A serine on a β-strand of ApaG, the Co2+/Mg2+ efflux protein from Deinococcales, marks this site: two loops of the starting nanobody meet it with backbone hydrogen bonds.

The target sequence is: MPEDFEITVHTQYLPERSSENHFVFVYFIRIENRGQETAQLLERHWLINDGEGRSMEVHGAGVVGEQPRFAPGGVFEYNSSVAVNSTPGVMRGTYTFALEGGERFEVLIPPFALRLPENLRELN

The starting binder is: QVQLVESGGGLVQPGGRLRLSCAASGFTFDLFGLQWYRQSPGTERELVAAIFAVGGKTDYGDSVKGRFTISRDNAKTTVYLEMNSLKPEDTATYYCSANDALNEYWGRGTQVTVSS

This is the structural model for those sequences.
Amino acid sequence: MPEDFEITVHTQYLPERSSENHFVFVYFIRIENRGQETAQLLERHWLINDGEGRSMEVHGAGVVGEQPRFAPGGVFEYNSSVAVNSTPGVMRGTYTFALEGGERFEVLIPPFALRLPENLRELN
Amino acid sequence: QVQLVESGGGLVQPGGRLRLSCAASGFTFDLFGLQWYRQSPGTERELVAAIFAVGGKTDYGDSVKGRFTISRDNAKTTVYLEMNSLKPEDTATYYCSANDALNEYWGRGTQVTVSS
């Protein structure tokens, strides 16, 4: 059930991969099932806003090519990257899970910032 | 333009080996997760192997674990699939794919046929 899943996100800005109007971040996600029911991650939905108010939306099956099944206490960790044309941006979204009986539910992904580190903002 | 071009498929006898390559261009390869999928006629496409963008973590479908190895060469912008101990059940069209948060790219596929 939605409240049984813990999702944590960390980000890292990659200045060596970034340029004017092209800001690259890696995000690391940990998903843990703290509940008593097995569920499978089926789909992801991302909403991404950049620093100029542009919205981008992604729907897709699974994460990084996988639809992991989470037994009670199960953990899955993955990373991916995102580029935006302006900062600060924000990513938010949901994962859709299914129980073994077929019932589906959504888990909110905590919104996280796509923001330059403070020292690099002073340089720009 | 983005391109993913698979090669190395072919006809091989059971127990044989093949190495698939997927040459990529048109995107920042080292920031993308990479996968191999396969599909036989009348079946759903299935994940064979994945390698993450950062850290090189890999994962495999249960039916190929221990026999197949995914790897990436970021300098050559190429992802590989080493296929050992091939079985008739491995016969399929193999596709490479690449993704980041916003993008998902697919190759056109290469045929692998395992037959005596």

All structures here are computed, and each swap's effect is inferred from a prediction of the interface rather than measured.

That serine is target Ser81, bonded to binder Leu31 in CDR1 and Ala101 in CDR3. CDR3 also reaches the target's hydrophobic Ile48, Met56 and Val82, while CDR2 lies along target Glu77 to Asn79 and beside the loop from Val64 to Glu66. Each mutant is built on the best design so far and compared with it.

What does Ala50→Arg do in CDR2? It is predicted to destabilize the complex greatly. Alanine only grazes target Val64 and Glu66, and the mutant cannot be placed reliably. Arginine could in principle pair with the glutamate, but there may be too little room for it.

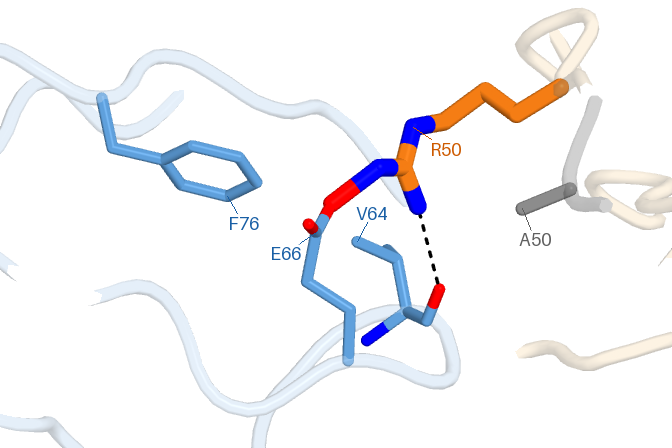
Ala50→Arg is shown near target Val64, Glu66 and Phe76, with the old side chain gray, the new one orange and target residues blue. In every panel, a dashed line is a polar contact in that particular model; some don't hold up in repeat predictions, and the text doesn't count them.

How does the CDR2 pair Phe52→Thr/Val54→Asn fare? The prediction is a far less stable complex. Phe52 rests against target Val64 and Tyr78, and Val54 against target Val26, Phe28 and Asn79. The mutant has no dependable binding arrangement, perhaps through lost hydrophobic packing, though neither swap can be blamed alone.

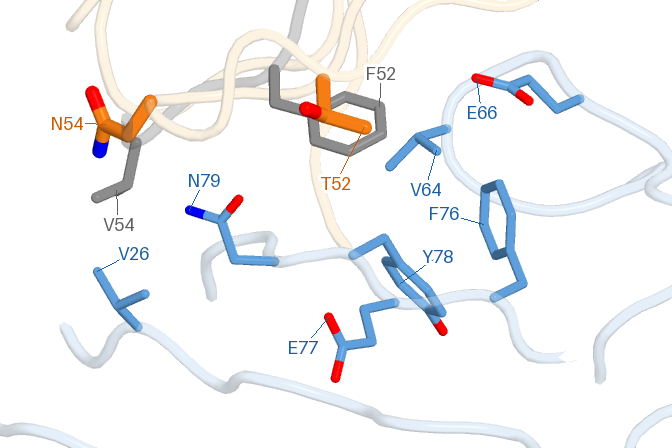
Phe52→Thr/Val54→Asn appears with target Val26, Val64, Tyr78 and Asn79.

What follows from Leu102→Asp in CDR3? Strong destabilization is predicted. Leucine touches target Ile48, Met56 and Val82, whereas aspartate keeps only Met56. A short, charged side chain probably suits this greasy patch poorly, and new contacts elsewhere with target Val64 and Gly65 do not compensate.

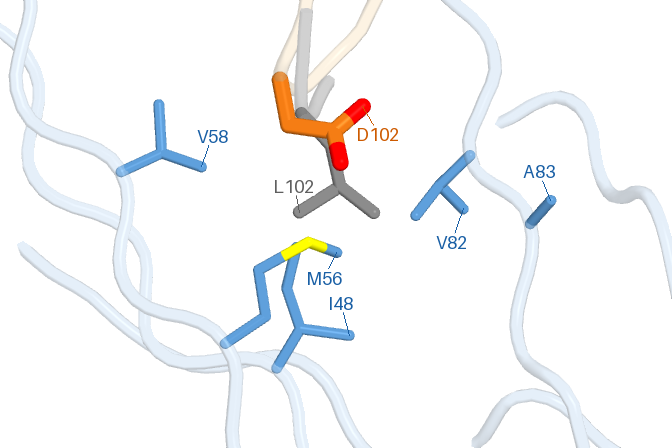
Leu102→Asp is drawn beside target Ile48, Met56 and Val82.

How does Asp100→Val affect CDR3? This swap is expected to destabilize the complex severely. Aspartate makes only glancing contact with target Ser80 and Ser81, and with valine no trustworthy pose emerges. A nonpolar side chain may be a poor neighbour for these hydroxyl groups.

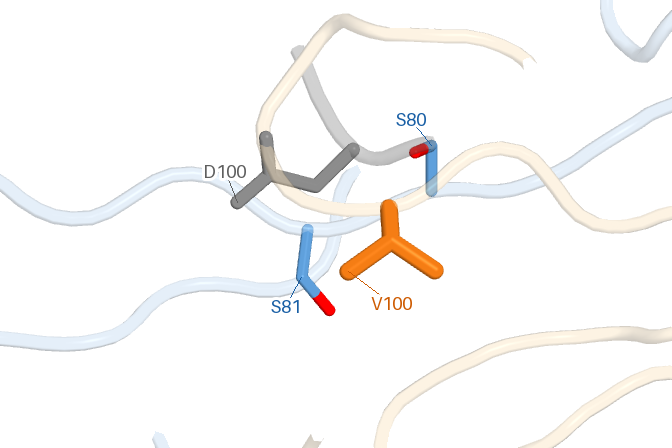
Asp100→Val is shown with target Ser80 and Ser81.

What about Asp100→Leu? It too is predicted to destabilize the complex greatly, leaving the binder's placement uncertain. Leucine lacks valine's branch next to the backbone, so the shared problem may be that neither side chain can hydrogen-bond near the target serines.

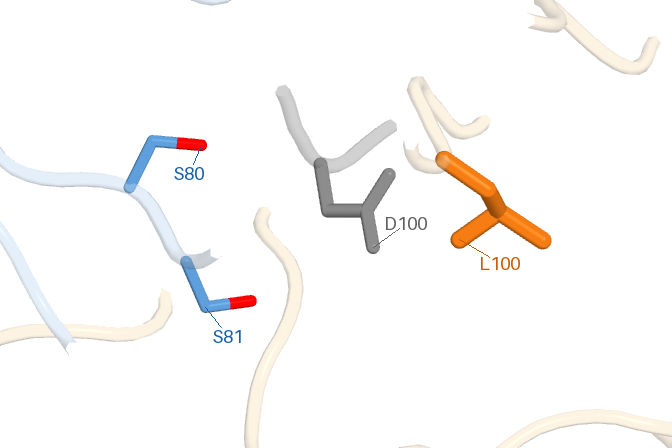
Asp100→Leu is laid onto the earlier design's pose beside target Ser80 and Ser81.

What happens with Asp59→Lys in CDR2? The mutant is predicted to destabilize the complex. Aspartate sits against target Glu66 despite their like charges. Lysine still touches that glutamate but forms no salt bridge, and the contacts do not explain the decline.

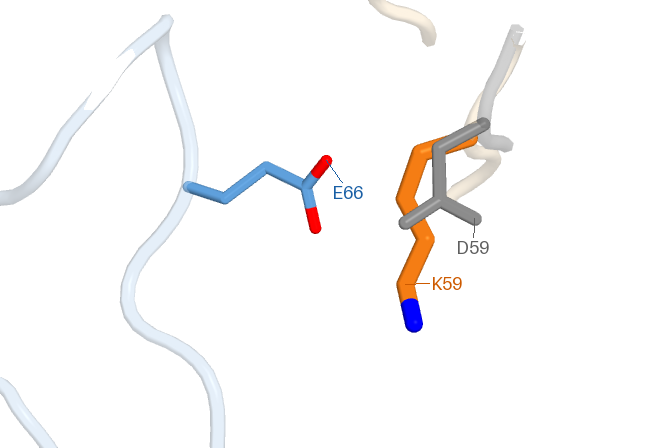
Asp59→Lys appears next to target Glu66.

What does Val54→Thr do in the same loop? It sharply destabilizes the modelled complex. The backbone hydrogen bond to target Asn79 survives, but packing against target Val26, Phe28 and Asn79 disappears. Threonine is nearly valine's shape, with a hydroxyl replacing a methyl, which suggests that nonpolar character matters here.

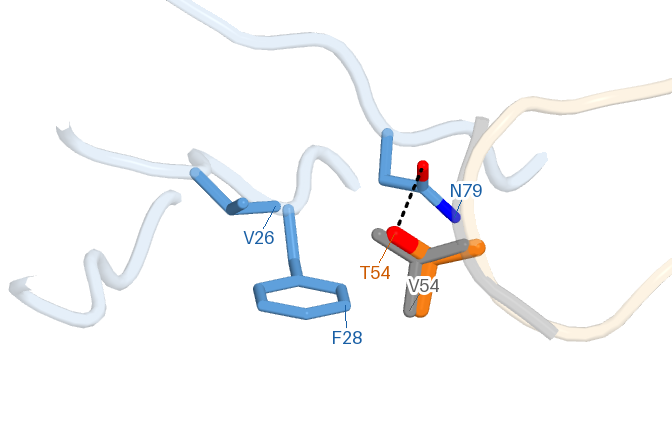
Val54→Thr is drawn with target Val26, Phe28 and Asn79.

How does Ala101→Pro fare in CDR3? A large loss of stability is predicted, with no reliable pose. Alanine nestles against target Tyr27 and Val82 and bonds backbone to backbone with Ser81. Proline lacks an amide hydrogen and restricts the chain, so it plausibly disrupts that pairing.

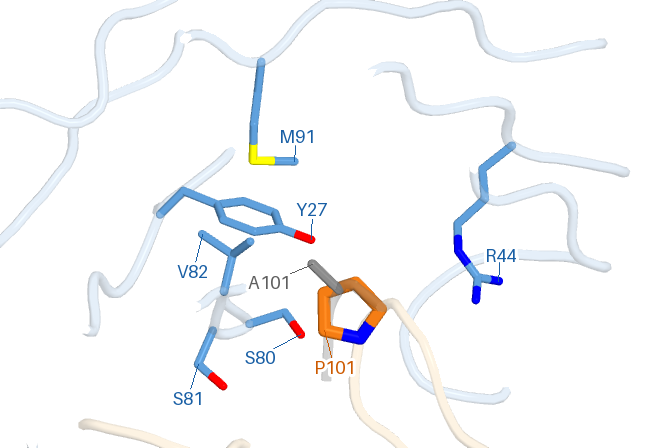
Ala101→Pro is shown among target Tyr27, Ser80, Ser81 and Val82.

And Asp100→Pro, one position earlier? It is predicted to destabilize the complex heavily. Aspartate's light touch on target Ser80 and Ser81 gives way to an unsettled interface. Proline offers the serines no polar side chain and may also distort the loop.

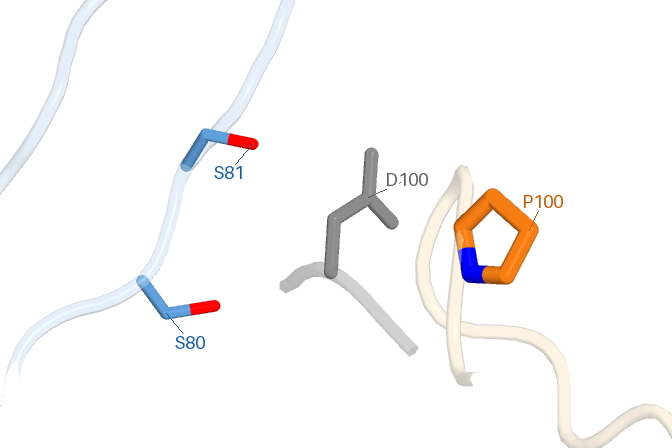
Asp100→Pro is overlaid on the earlier design's pose near target Ser80 and Ser81.

What comes of Ala101→His? The computed complex is strongly destabilized. Histidine keeps alanine's contacts and adds hydrogen bonds involving target Arg44, Ser80 and Ser81. Although CDR1 also gains contacts, CDR2 loses packing against target Val64, Glu66 and Asn79. The ring may fit only by shifting the binder.

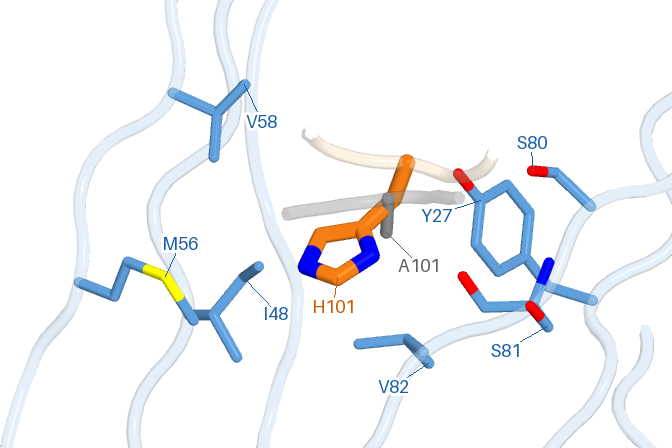
Ala101→His appears with target Tyr27, Ser80, Ser81 and Val82.

What does Asp100→Asn do? It is predicted to stabilize the complex and is carried forward. Where aspartate only brushes the serines, asparagine lies against target Ser81 and hydrogen-bonds to it, while binder Leu31 gains contact with target Leu14. The amide keeps aspartate's size and can donate a hydrogen bond, which likely sets it apart from the other side chains tried here.

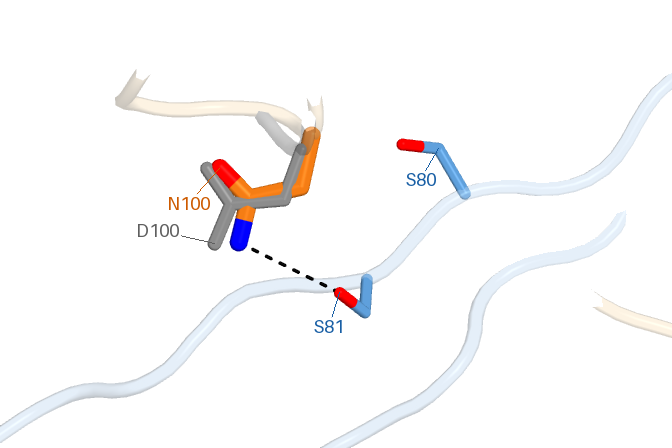
Asp100→Asn is drawn beside target Ser80 and Ser81.

How does Ala50→Asn fare? Predicted stability is about the same, so alanine stays. Asparagine turns faint contacts into hydrogen bonds with target Glu66 and the Val64 backbone, and binder Lys57 bonds to the backbone of target Glu77. These bonds may merely repay the cost of stripping water from polar groups.

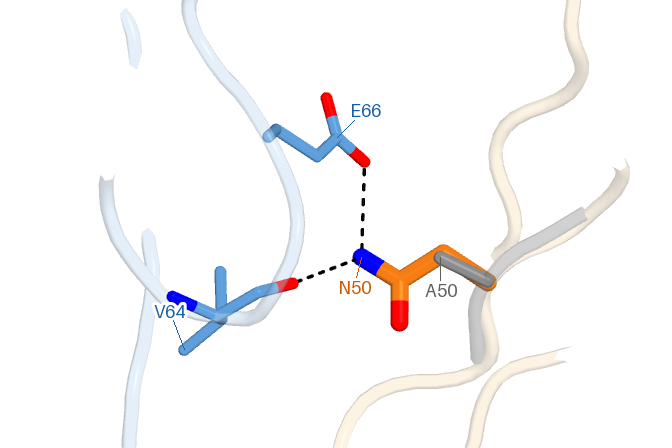
Ala50→Asn is shown with target Val64 and Glu66.

What happens with Ala101→Phe? It is expected to destabilize the complex greatly. The ring retains alanine's partners and also reaches target Trp46, Ile48, Val58 and Met91. Despite some gains elsewhere, binder Asn100 loses its bond to target Ser81, and binder Leu31 and Val54 lose packing against target Leu14 and Asn79, respectively. As with histidine, bulk here seems to disturb the wider interface.

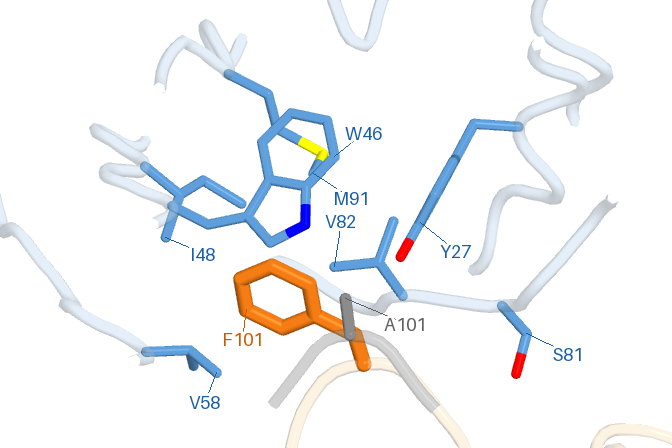
Ala101→Phe appears among target Tyr27, Trp46, Ile48, Val58 and Met91.

What does Thr28→Ser/Leu102→Gln do across CDR1 and CDR3? Together the swaps are predicted to stabilize the complex, and both are kept. Ser28 hydrogen-bonds to target Arg17, which threonine hardly touches. Gln102 preserves leucine's packing against target Ile48, Met56 and Val82 and adds a bond to the Ala83 backbone, though binder Leu31 leaves target Leu14. Longer than aspartate and uncharged, glutamine may cover the patch while reaching its polar rim. Neither swap can be credited separately.

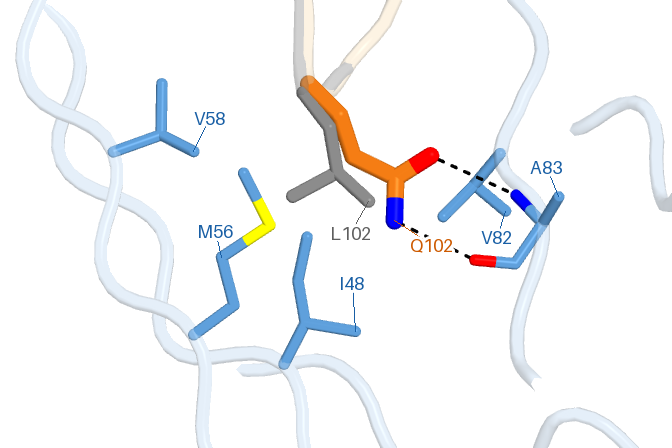
Leu102→Gln is drawn with target Ile48, Met56, Val82 and Ala83.

What follows from Gln35→Trp in CDR1? The prediction is a large destabilization. Glutamine rests on target Gly65, and tryptophan touches Val64 as well, but the binder's framework Leu47 loses its contact with Gly65. The big indole may wedge the framework away from this loop.

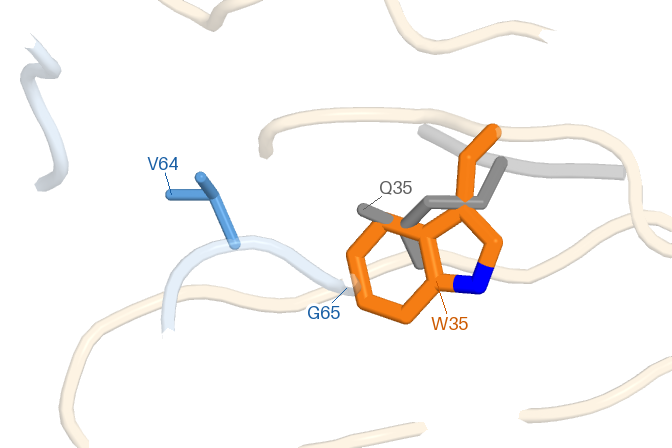
Gln35→Trp is shown beside target Val64 and Gly65.

How does Phe52→Gln fare in CDR2? It is predicted to stabilize the complex and joins the best design so far. Glutamine keeps the ring's contacts with target Val64 and Tyr78 while hydrogen-bonding to the backbones of Glu77 and Asn79 and to the Asn79 side chain. Binder Leu31 also regains target Leu14. This strand seems to reward a side chain that both packs and satisfies its polar groups.

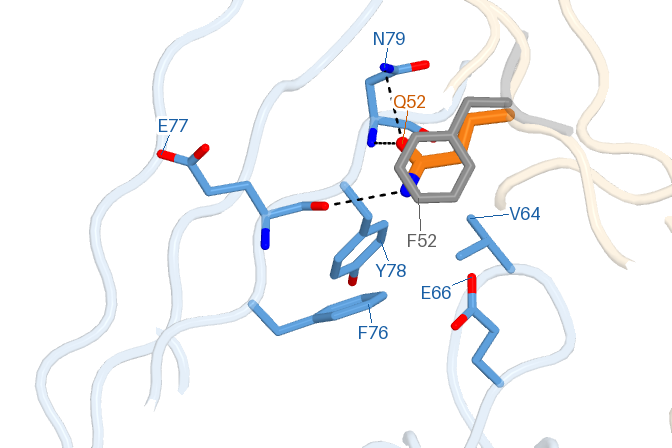
Phe52→Gln appears with target Val64, Glu77, Tyr78 and Asn79.

What about Lys57→Met, also in CDR2? The modelled stability is essentially unchanged, and lysine stays. Its hydrogen bond to the backbone of target Glu77 disappears, and methionine finds no lasting contact, so that bond probably contributes little.

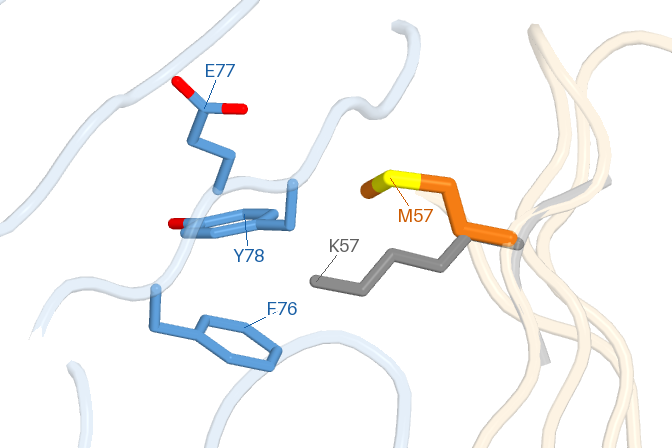
Lys57→Met is drawn near target Phe76, Glu77 and Tyr78.

What does Ala101→Val do? It is predicted to leave stability about level, so alanine remains. Valine keeps the backbone bonds to target Ser80 and Ser81 and extends the packing from target Tyr27 and Val82 to Trp46, Ile48 and Met91. Binder Gln102 loses target Ile48, which may offset the gain.

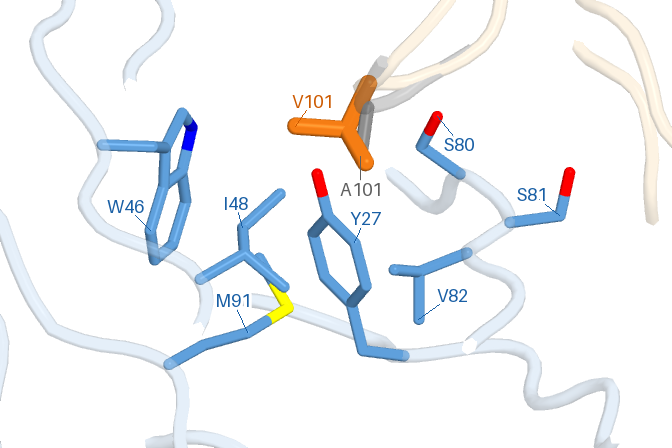
Ala101→Val is shown among target Tyr27, Trp46, Ile48, Val82 and Met91.

The best design overall carries Thr28→Ser/Phe52→Gln/Asp100→Asn/Leu102→Gln. It is predicted to form a far more stable complex than the starting binder, and its interface is modelled with confidence.

Its sequence is: QVQLVESGGGLVQPGGRLRLSCAASGFSFDLFGLQWYRQSPGTERELVAAIQAVGGKTDYGDSVKGRFTISRDNAKTTVYLEMNSLKPEDTATYYCSANNAQNEYWGRGTQVTVSS

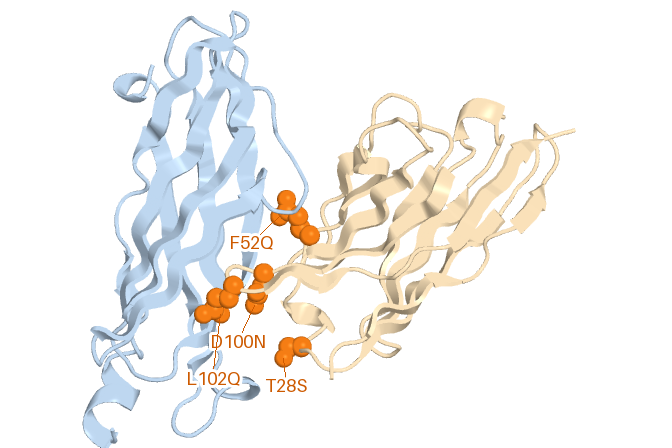
The whole final complex shows the target in pale blue and the binder in pale orange, with side chains that differ from the start as orange spheres.

The predictions favor a binder that hydrogen-bonds along target Glu77 to Ala83 while preserving its packing. Neutral amides suit that job: binder Gln52 beside target Glu77 and Asn79, binder Asn100 at target Ser81, and binder Gln102, tested only alongside Ser28, across the hydrophobic patch. Binder position 54 favors nonpolar valine, and position 101 a small side chain, alanine or valine, with its backbone free to pair. Around these, binder Ser28 and Asp30 engage target Arg17, while binder Gln35, Tyr37 and Leu47 meet target Gly65.

The predictions disfavor, in the binder, proline at 100 or 101, aromatic rings at 35 or 101, hydrophobic side chains at 100, threonine at 54, arginine at 50, lysine at 59 and aspartate at 102. Extra contacts at one position are a poor guide unless the rest of the modelled interface holds.